Q: What chemical problem does this site pose for a binder?

A: It combines greasy helical surface, charged patches and a strand edge with backbone groups available for hydrogen bonding, and one small protein has to suit them all. The target is a fumarate reductase/succinate dehydrogenase flavoprotein-like C-terminal domain-containing protein from Thermodesulfobacteriota. Every structure and binding effect here is computed, not measured.

Q: Target sequence: MNLKQVKAEKHRIYAPVKRSQGVEWKELECGIAKVMQDYCGDTKTEELMKIGLQYLAEIKTGEADTLYARNPHELMRALEALDILTCAEMVIHACRARKAGNRWLFFERLDYPEDDPPAWRKWITVKQIGDRVVTGDLALDFYGSLPDNYAAHNK

Starting minibinder, 69 residues: HLSRRARRLLRALSRLLRLMFRGSGRKGKSRAFPVVFQDDDGNTYVFVRFSNDDDDRSIAFVFYFDKDS

Structure prediction before any mutation:
């Protein structure tokens, strides 16, 4: 039994609760969701998605740094909202990297209106490296059925 | 066994990706099977392939989070 570890963890968990006001987790999640709906919805353009990235960056520097939590539950929600913010940026980069639509999957690129041509039937890779997101691609058969089996067995 | 951070990232990504599909009850059926892999260095890979039962075509993304990001 390690009471010392419990005390240290309690201090780390409650650090954000020292703020008495700021952005609540609900407000942060709602703001992110609105950006995604408005700028990375079913119908997409490069221009709209770049604006979406700008708004997410503003949320990161302006609102996320002022998150506050009144209790451990709100702290957990706040941490999840920060993870959602990170994932939203990566999703927009993924969508931007795919320069073709697929009408059956409700993915429309008005700036690249071709419907799922063979050249775009590939893995779009999205990597977070430091502050930046880097995209690339791999052939669909690069992983074959291995990604599913590989991931299951390496857990 | 996924780390706590990897589980959080998977949950967050899954929540966002569900917004793109809006559920299976819409016109046309879309399926996504996110598969998570964590390598020995602690980097997390989330493979997501969206597909439609009525069509062979798919959209495939791999999201990579290094152990420190």
């Amino acid at each position: 039994m390690n009471l010392k570890q419990v005390k240290a963890e309690k201090h780390r968990i409650y650090a954000p609760v020292k703020r008495s006001q700021g952005v609540e987790w609900k407000e942060l999640e709602c703001g992110i969701a609105k950006v995604m709906q408005d700028y990375c919805g079913d119908t997409k353009t490069e221009e709209l998605m770049k604006i979406g990235l700008q708004y997410l960056a503003e949320i990161k520097t302006g609102e996320a740094d002022t998150l506050y939590a009144r209790n451990p539950h709100e702290l957990m929600r706040a941490l999840e909202a920060l993870d959602i913010l990170t994932c939203a940026e990566m999703v927009i980069h993924a969508c931007r990297a795919r320069k073709a639509g697929n009408r059956w999957l409700f993915f429309e690129r008005l700036d690249y209106p071709e419907d799922d041509p063979p050249a775009w039937r590939k893995w779009i890779t999205v990597k977070q490296i430091g502050d930046r997101v880097v995209t690339g691609d791999l052939a669909l058969d690069f992983y074959g059925s291995l990604p599913d089996n590989y991931a299951a067995h390496n857990k | 066994h996924l780390s706590r951070r990897a589980r959080r990232l998977l949950r967050a990504l899954s929540r966002l990706l569900r917004l793109m599909f809006r559920g299976s009850g819409r016109k046309g059926k879309s399926r996504a099977f996110p598969v998570v892999f964590q390598d020995d260095d602690g980097n997390t890979y989330v493979f997501v392939r969206f597909s439609n039962d009525d069509d062979d075509r798919s959209i495939a993304f791999v999201f990579y989070f290094d152990k420190d990001s």

How do they meet?

A: The binder's helix lies against target Asp83, Ile84 and Cys87, while its third strand pairs with target Ile124, Val126 and Gln128. Each round makes substitutions in the binder's baseline, the best design so far.

Q: Round 1 makes Arg57→Pro, Ala60→Leu and Tyr64→Glu. Arg57 salt-bridges target Asp115, while Ala60 and Tyr64 pair with the target strand. Is predicted binding preserved?

A: No, it's reduced. The binder shifts, Pro57 has no steady partner, and backbone bonds to target Ile124 and Gln128 disappear. Frayed strand pairing may be the cost.

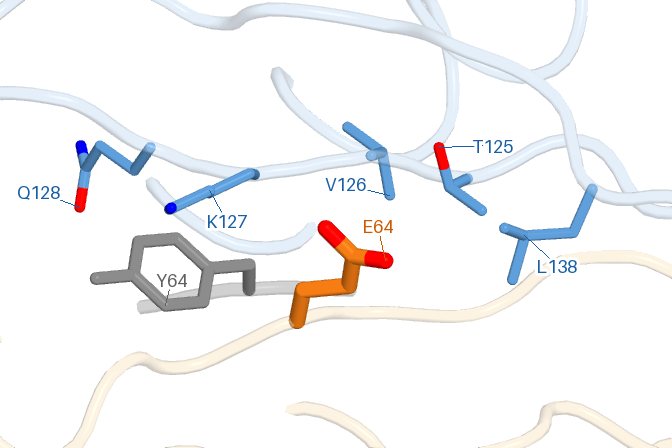
Tyr64→Glu near target Thr125, Val126, Lys127 and Gln128, with the old side chain gray, the new one orange and target residues blue. Only one of the repeated predictions is pictured each time, with dashes for its possible hydrogen bonds; a bond that most other predictions lack is treated as absent in the text.

Q: Round 2 combines Phe61→Ile with Tyr64→Glu. Phe61 touches target Ala94 and Ile124, and Tyr64 lies against Lys127. Predicted binding: up, down or flat?

A: Down. Glu64 salt-bridges target Lys127 but lacks the Gln128 backbone bond, and Ile61 misses Ile124 in the shifted complex. The new charge pair apparently cannot compensate.

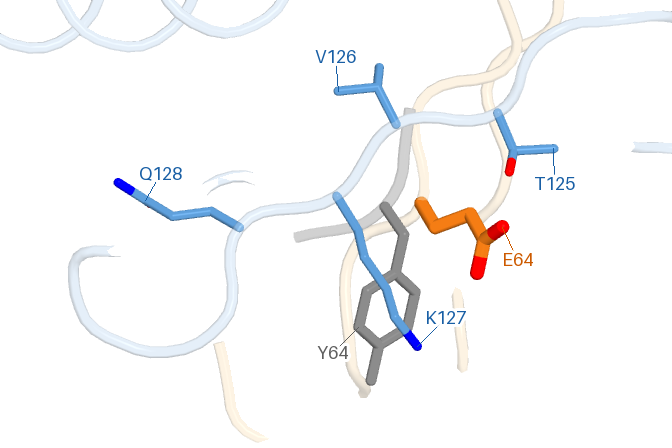
Tyr64→Glu with target Val126, Lys127 and Gln128.

Q: Round 3 brings Asn52→Glu, Ala60→Ser and Phe65→Met. Asn52 grazes target Trp104, Ala60 contacts Trp123, and Phe65 covers Cys87 and Met90. Harmful or helpful in the model?

A: Very harmful, apparently. The binder sits differently altogether, with Glu52 and Ser60 unengaged and Met65 only brushing target Phe142 and Tyr143. Lost nonpolar packing could contribute, but no single substitution can be blamed.

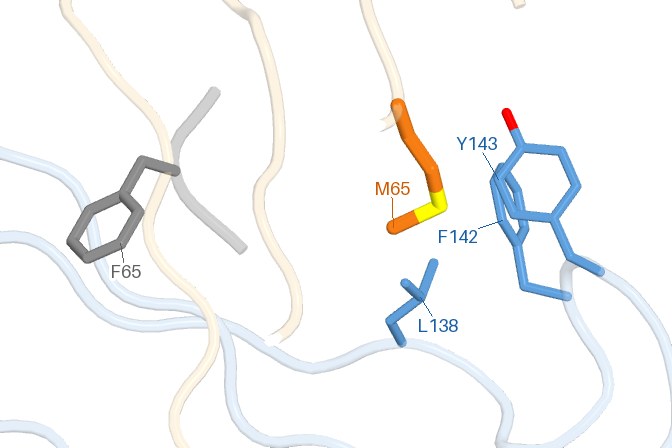
Phe65→Met near target Leu138, Phe142 and Tyr143, with the old binder overlaid on the new pose.

Q: Round 4 pairs Arg57→Gly with Ala60→Leu. The old residues touch target Asp115 and Trp123, respectively. Is the binder predicted to be stickier?

A: No, less sticky. Gly57 makes no lasting contact, and Leu60 leaves the target strand for Leu105 and Phe107. As in round 1, the slipped pairing may matter more than either side chain itself.

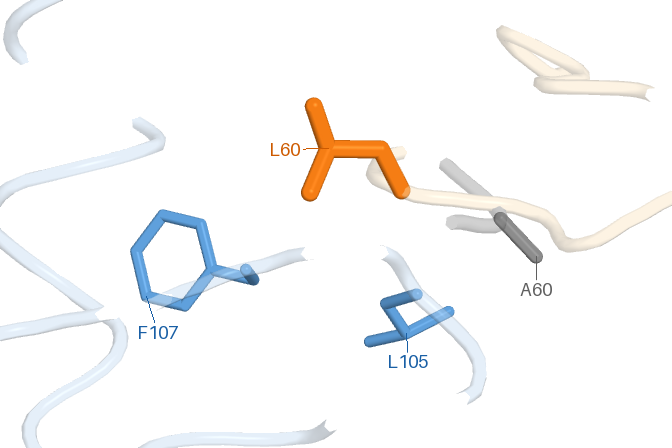
Ala60→Leu beside target Leu105 and Phe107, with the old binder overlaid on the new pose.

Q: Round 5 tries Leu2→Arg and Leu13→Arg. Leu2 has no steady partner, and Leu13, in the helix, rests on target Cys87. Does modelled binding hold?

A: No, it weakens. Neither arginine engages, and binder Ala12 loses target Asp83 and Ile84. A long, charged side chain probably suits this nonpolar contact poorly.

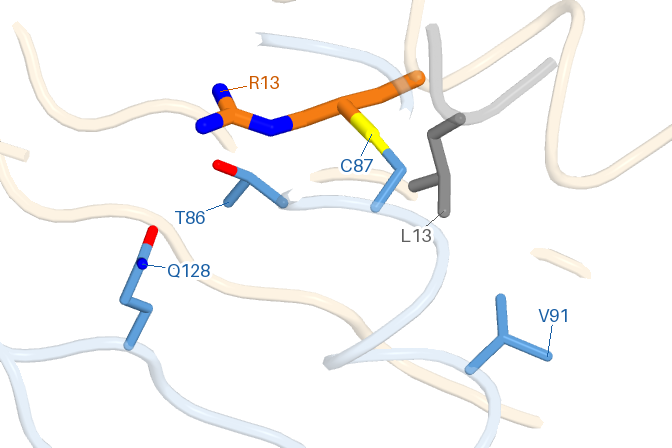
Leu13→Arg near target Thr86, Cys87 and Val91.

Q: Round 6 has His1→Gln, Leu13→Val and Val36→Glu. Only Leu13 has a regular target partner, Cys87. Which way does predicted binding go?

A: Sharply down. Val13 still reaches target Cys87, but binder Phe65 no longer does, and Phe63 loses Ala94. Gln1 and Glu36 stay unengaged. Glu36 might disturb the binder's own sheet, though the contacts cannot establish that.

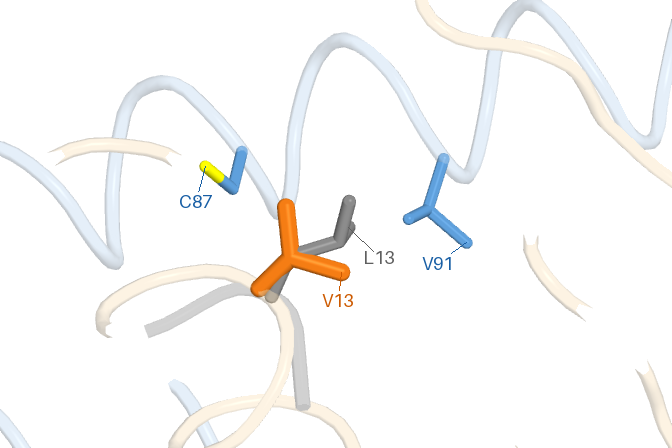
Leu13→Val with target Cys87 and Val91.

Q: Round 7 changes Arg22→Glu and Val36→Asn, neither in steady contact with the target. Does the prediction show help or harm?

A: Severe harm. Glu22 just grazes target Gln37, Asn36 stays unengaged, and the binder shifts. Their contacts don't explain it, but a second polar replacement of Val36 hints at a role in the binder's fold.

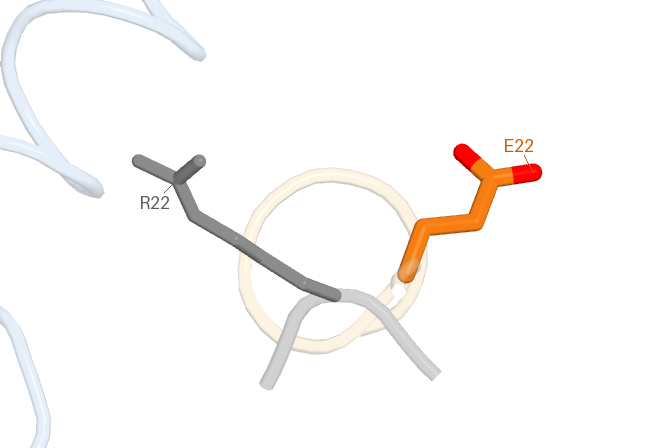
Arg22→Glu, with the old binder overlaid on the new pose and no target residue close enough to draw.

Q: Round 8 makes Arg57→Gln, Phe61→Leu and Ser69→Tyr. The originals touch target Asp115, Ile124 and Gln128, respectively. Stickier, by computation?

A: No, far less sticky. Gln57 finds no partner, Leu61 trades target Ile124 for Val91, and Tyr69 hardly meets Gln128. Binder Arg11 also loses target Glu80, so the damage seems spread across a displaced interface.

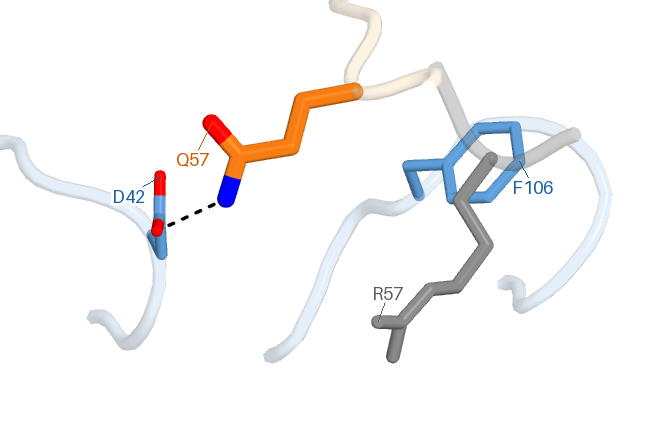
Arg57→Gln near target Asp42 and Phe106, with the old binder overlaid on the new pose.

Q: Round 9 tries Phe50→Gln, Phe61→Leu and Tyr64→Leu. Phe50 skims target Leu105, Phe61 touches Ala94 and Ile124, and Tyr64 bonds to Val126 and Gln128. Is binding expected to survive?

A: It's reduced. The binder shifts, Gln50 is unengaged, Leu61 loses target Ile124, and Leu64 loses the Gln128 bond. The aromatic rings at 61 and 64 may help seat the strand.

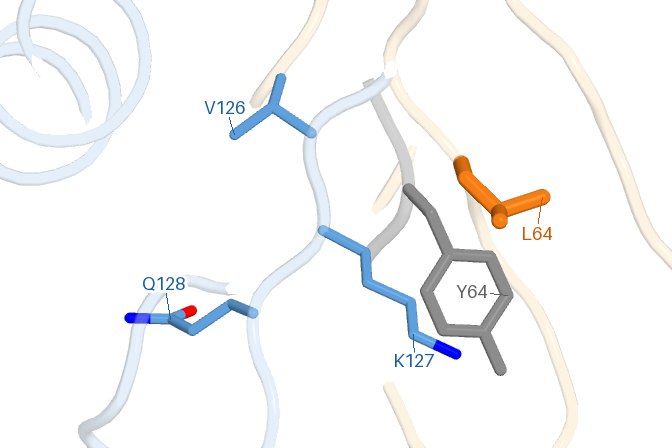
Tyr64→Leu with target Val126, Lys127 and Gln128.

Q: Round 10 combines Arg8→His and Phe47→Gln. Arg8 salt-bridges target Asp83, and Phe47 touches Trp123 and Pro147. Up, down or flat in the model?

A: Down. His8 scarcely reaches target Asp83, and Gln47 keeps only Trp123 as the binder shifts. Shorter and mostly uncharged, histidine is probably a poor stand-in for arginine, though Gln47 may share the blame.

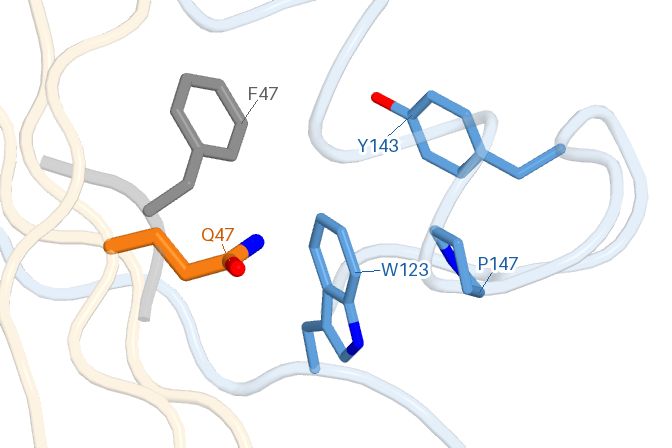
Phe47→Gln near target Trp123, Tyr143 and Pro147.

Q: Round 11 brings Phe37→Met, Ile59→Tyr and Val62→His. Phe37 is unengaged, Ile59 nestles among target Arg98, Asn102, Leu105 and Phe107, and Val62 touches Trp123 and Thr125. Predicted to harm or help?

A: To harm, heavily. Met37 reaches target Tyr143 and His62 adds Leu138, but Tyr59 retains only Leu105 of its old partners, moving toward Arg121 and Leu140. Tyrosine may be too bulky for that niche.

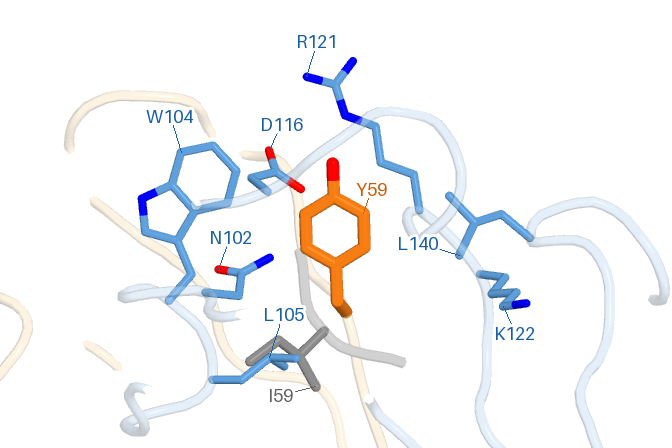
Ile59→Tyr near target Leu105, Arg121 and Leu140.

Q: Round 12 makes Phe47→Ile, Arg49→His and Asn52→Tyr. The originals touch target Trp123 and Pro147, Leu140, and, faintly, Trp104, respectively. Does predicted stickiness rise?

A: No, it's about equal, so the baseline stays. Ile47 keeps only target Trp123 and His49 loses Leu140, while Tyr52 settles against Trp104. Gains and losses may cancel.

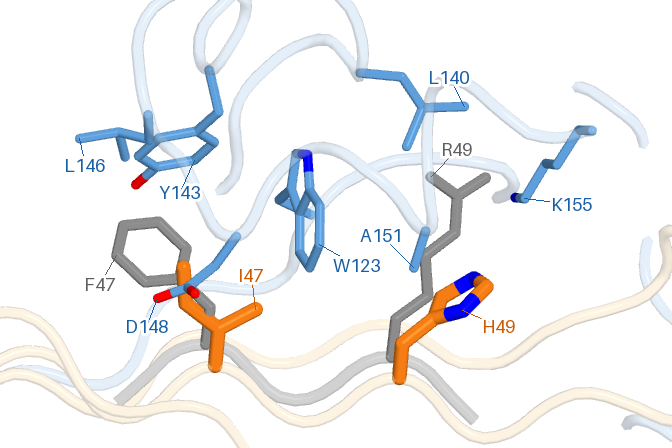
Phe47→Ile and Arg49→His near target Trp123, Leu140 and Tyr143.

Q: Round 13 pairs Phe50→Leu with Val62→Leu. Phe50 skims target Leu105, while Val62 touches Trp123 and Thr125 and bonds to Ile124 and Val126. Is computed binding preserved?

A: Preserved and improved, making this the new baseline. Leu50 still skims target Leu105. Leu62 keeps both backbone bonds and trades Trp123 for Tyr150, while binder Leu19 and Phe21 gain target Ala33 and Phe107. Extra nonpolar reach with intact pairing plausibly helps, though neither substitution is tested alone.

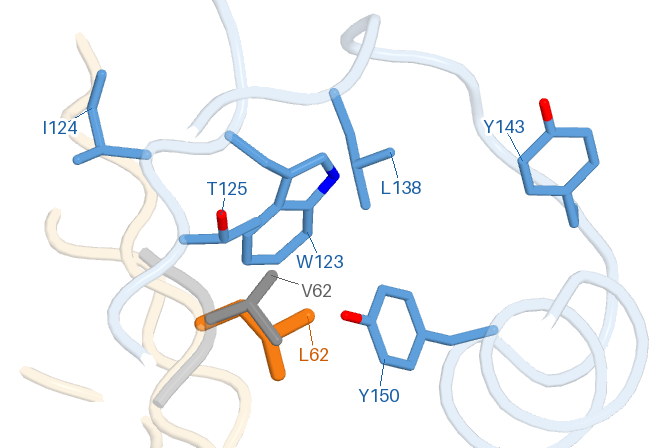
Val62→Leu with target Ile124, Thr125, Tyr143 and Tyr150.

Q: Round 14 tries Ser30→Ile, Pro34→Val and Arg57→Gly. Ser30 grazes target Trp104 and Leu105, Pro34 is unengaged, and Arg57 now touches Trp104 besides bridging to Asp115. Up, down or flat, as predicted?

A: Up, and all three join the baseline. Ile30 meets target Leu105 and Phe106, Val34 stays unengaged, and Gly57 only brushes Asp116. Binder Leu50 closes on target Leu105, and Asp54 and Asp55 gain contacts with Trp104. Better coverage of this greasy loop seems to outweigh the lost salt bridge, and Gly57, also in round 4, is evidently tolerable here.

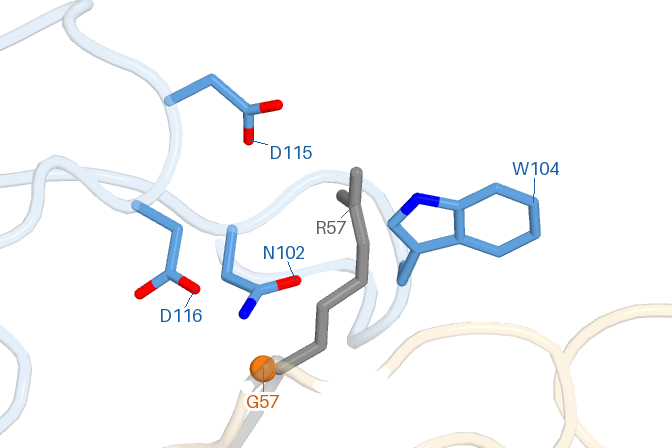
Arg57→Gly near target Trp104, Asp115 and Asp116.

Q: Round 15 has Phe33→Arg, Val35→Ala and Ser51→Thr. Phe33 is unengaged, Val35 grazes target Pro147, and Ser51 grazes Leu105. Harmful or helpful, by prediction?

A: Neither, apparently, and none is kept. Arg33 salt-bridges target Asp148, Ala35 meets Pro147 and Tyr150, and Thr51 changes little. These peripheral gains may be too exposed to matter.

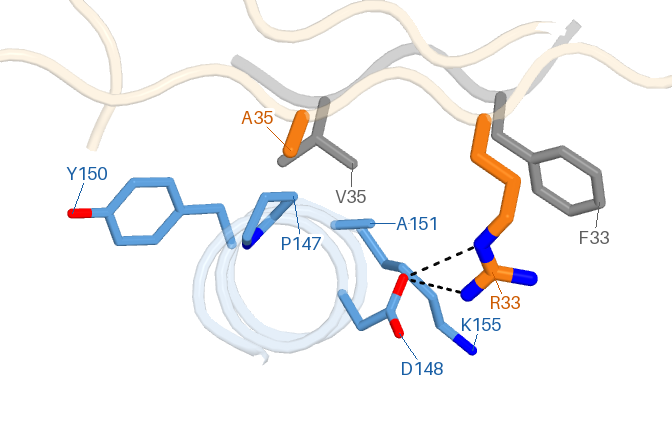
Val35→Ala and Phe33→Arg with target Pro147, Asp148 and Tyr150.

Q: Round 16 makes Leu9→Met, Arg26→Met and Lys27→Met. Leu9 skims target Cys87, the other two touch Phe106, and Lys27 salt-bridges Asp42. Any stickier in the model?

A: No, less sticky. Met9 reaches target Asp83 and Met26 keeps Phe106, but Met27 loses both partners. Removing positive charge near the acidic Asp42 is a likely cost.

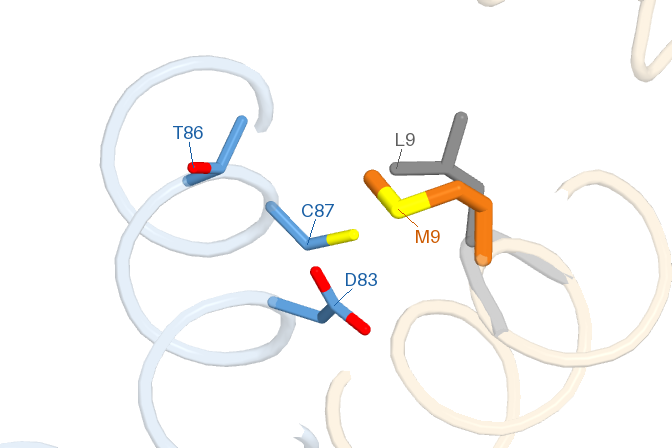
Leu9→Met near target Asp83, Thr86 and Cys87.

Q: Round 17 combines Arg49→Lys and Gly57→His. Arg49 rests on target Leu140, and Gly57 brushes Asp116. Is predicted binding maintained?

A: Yes, essentially, and the baseline stands. Lys49 loses target Leu140. His57 touches Trp104 and hydrogen-bonds to Asp116, but binder Asn52 and Asp54 give up contacts with Trp104, which suggests an even exchange.

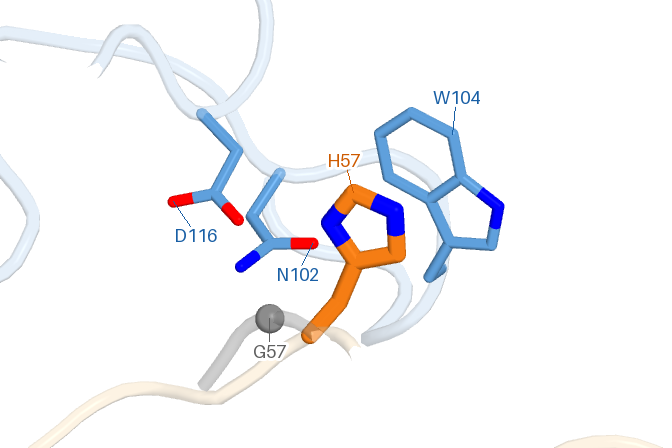
Gly57→His with target Asn102, Trp104 and Asp116.

Q: Round 18 tries Phe47→Tyr, Asp55→Gly and Ala60→Leu. Phe47 touches target Trp123, Tyr143 and Pro147, Asp55 hydrogen-bonds to Trp104, and Ala60 pairs with Ile124. Where does modelled binding go?

A: It stays flat, so nothing is carried forward. Tyr47 touches target Trp123 and Tyr150. Gly55 loses the hydrogen bond but removes a like charge near target Asp116, perhaps a fair trade. Leu60 keeps its Ile124 bond this time, so its fit seems to depend on context.

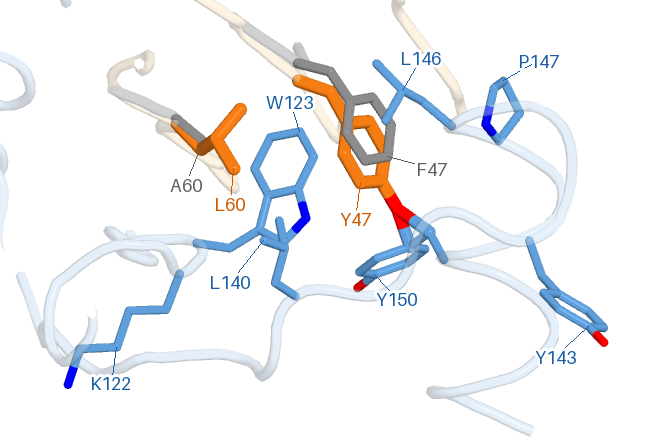
Phe47→Tyr and Ala60→Leu near target Lys122, Trp123 and Tyr150.

Q: Which design is best overall?

A: The round 14 baseline, carrying Ser30→Ile, Pro34→Val, Phe50→Leu, Arg57→Gly and Val62→Leu. It is predicted to bind far better than the start, with a confidently modelled interface.

Its sequence: HLSRRARRLLRALSRLLRLMFRGSGRKGKIRAFVVVFQDDDGNTYVFVRLSNDDDDGSIAFLFYFDKDS

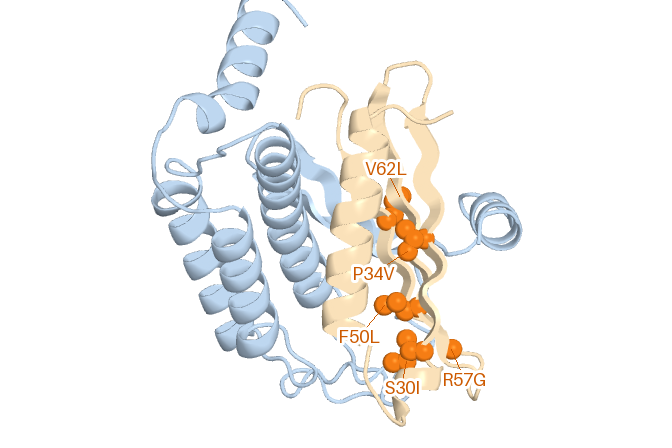
The whole final complex, with the target pale blue, the binder pale orange and side chains that differ from the start as orange spheres.

Q: What does this target want from a binder?

A: The predictions favor a strand at binder positions 60 to 64 that stays paired with target Ile124, Val126 and Gln128, with compact Ile59, leucine at 62 and aromatics at 61 and 63 to 65. Binder Leu13 and Leu16 cover the nonpolar surface around target Cys87, while Ile30 and Leu50 cover Leu105. Basic binder residues at 8, 11, 15 and 27 meet target Asp83, Glu80, Glu29 and Asp42.

Binder positions 47, 49 and 57 look more forgiving. The predictions disfavor charge at 13, polar residues at 36, a bulky ring at 59, and new contacts bought at the expense of strand pairing. Because every round bundles substitutions, these preferences remain inferences.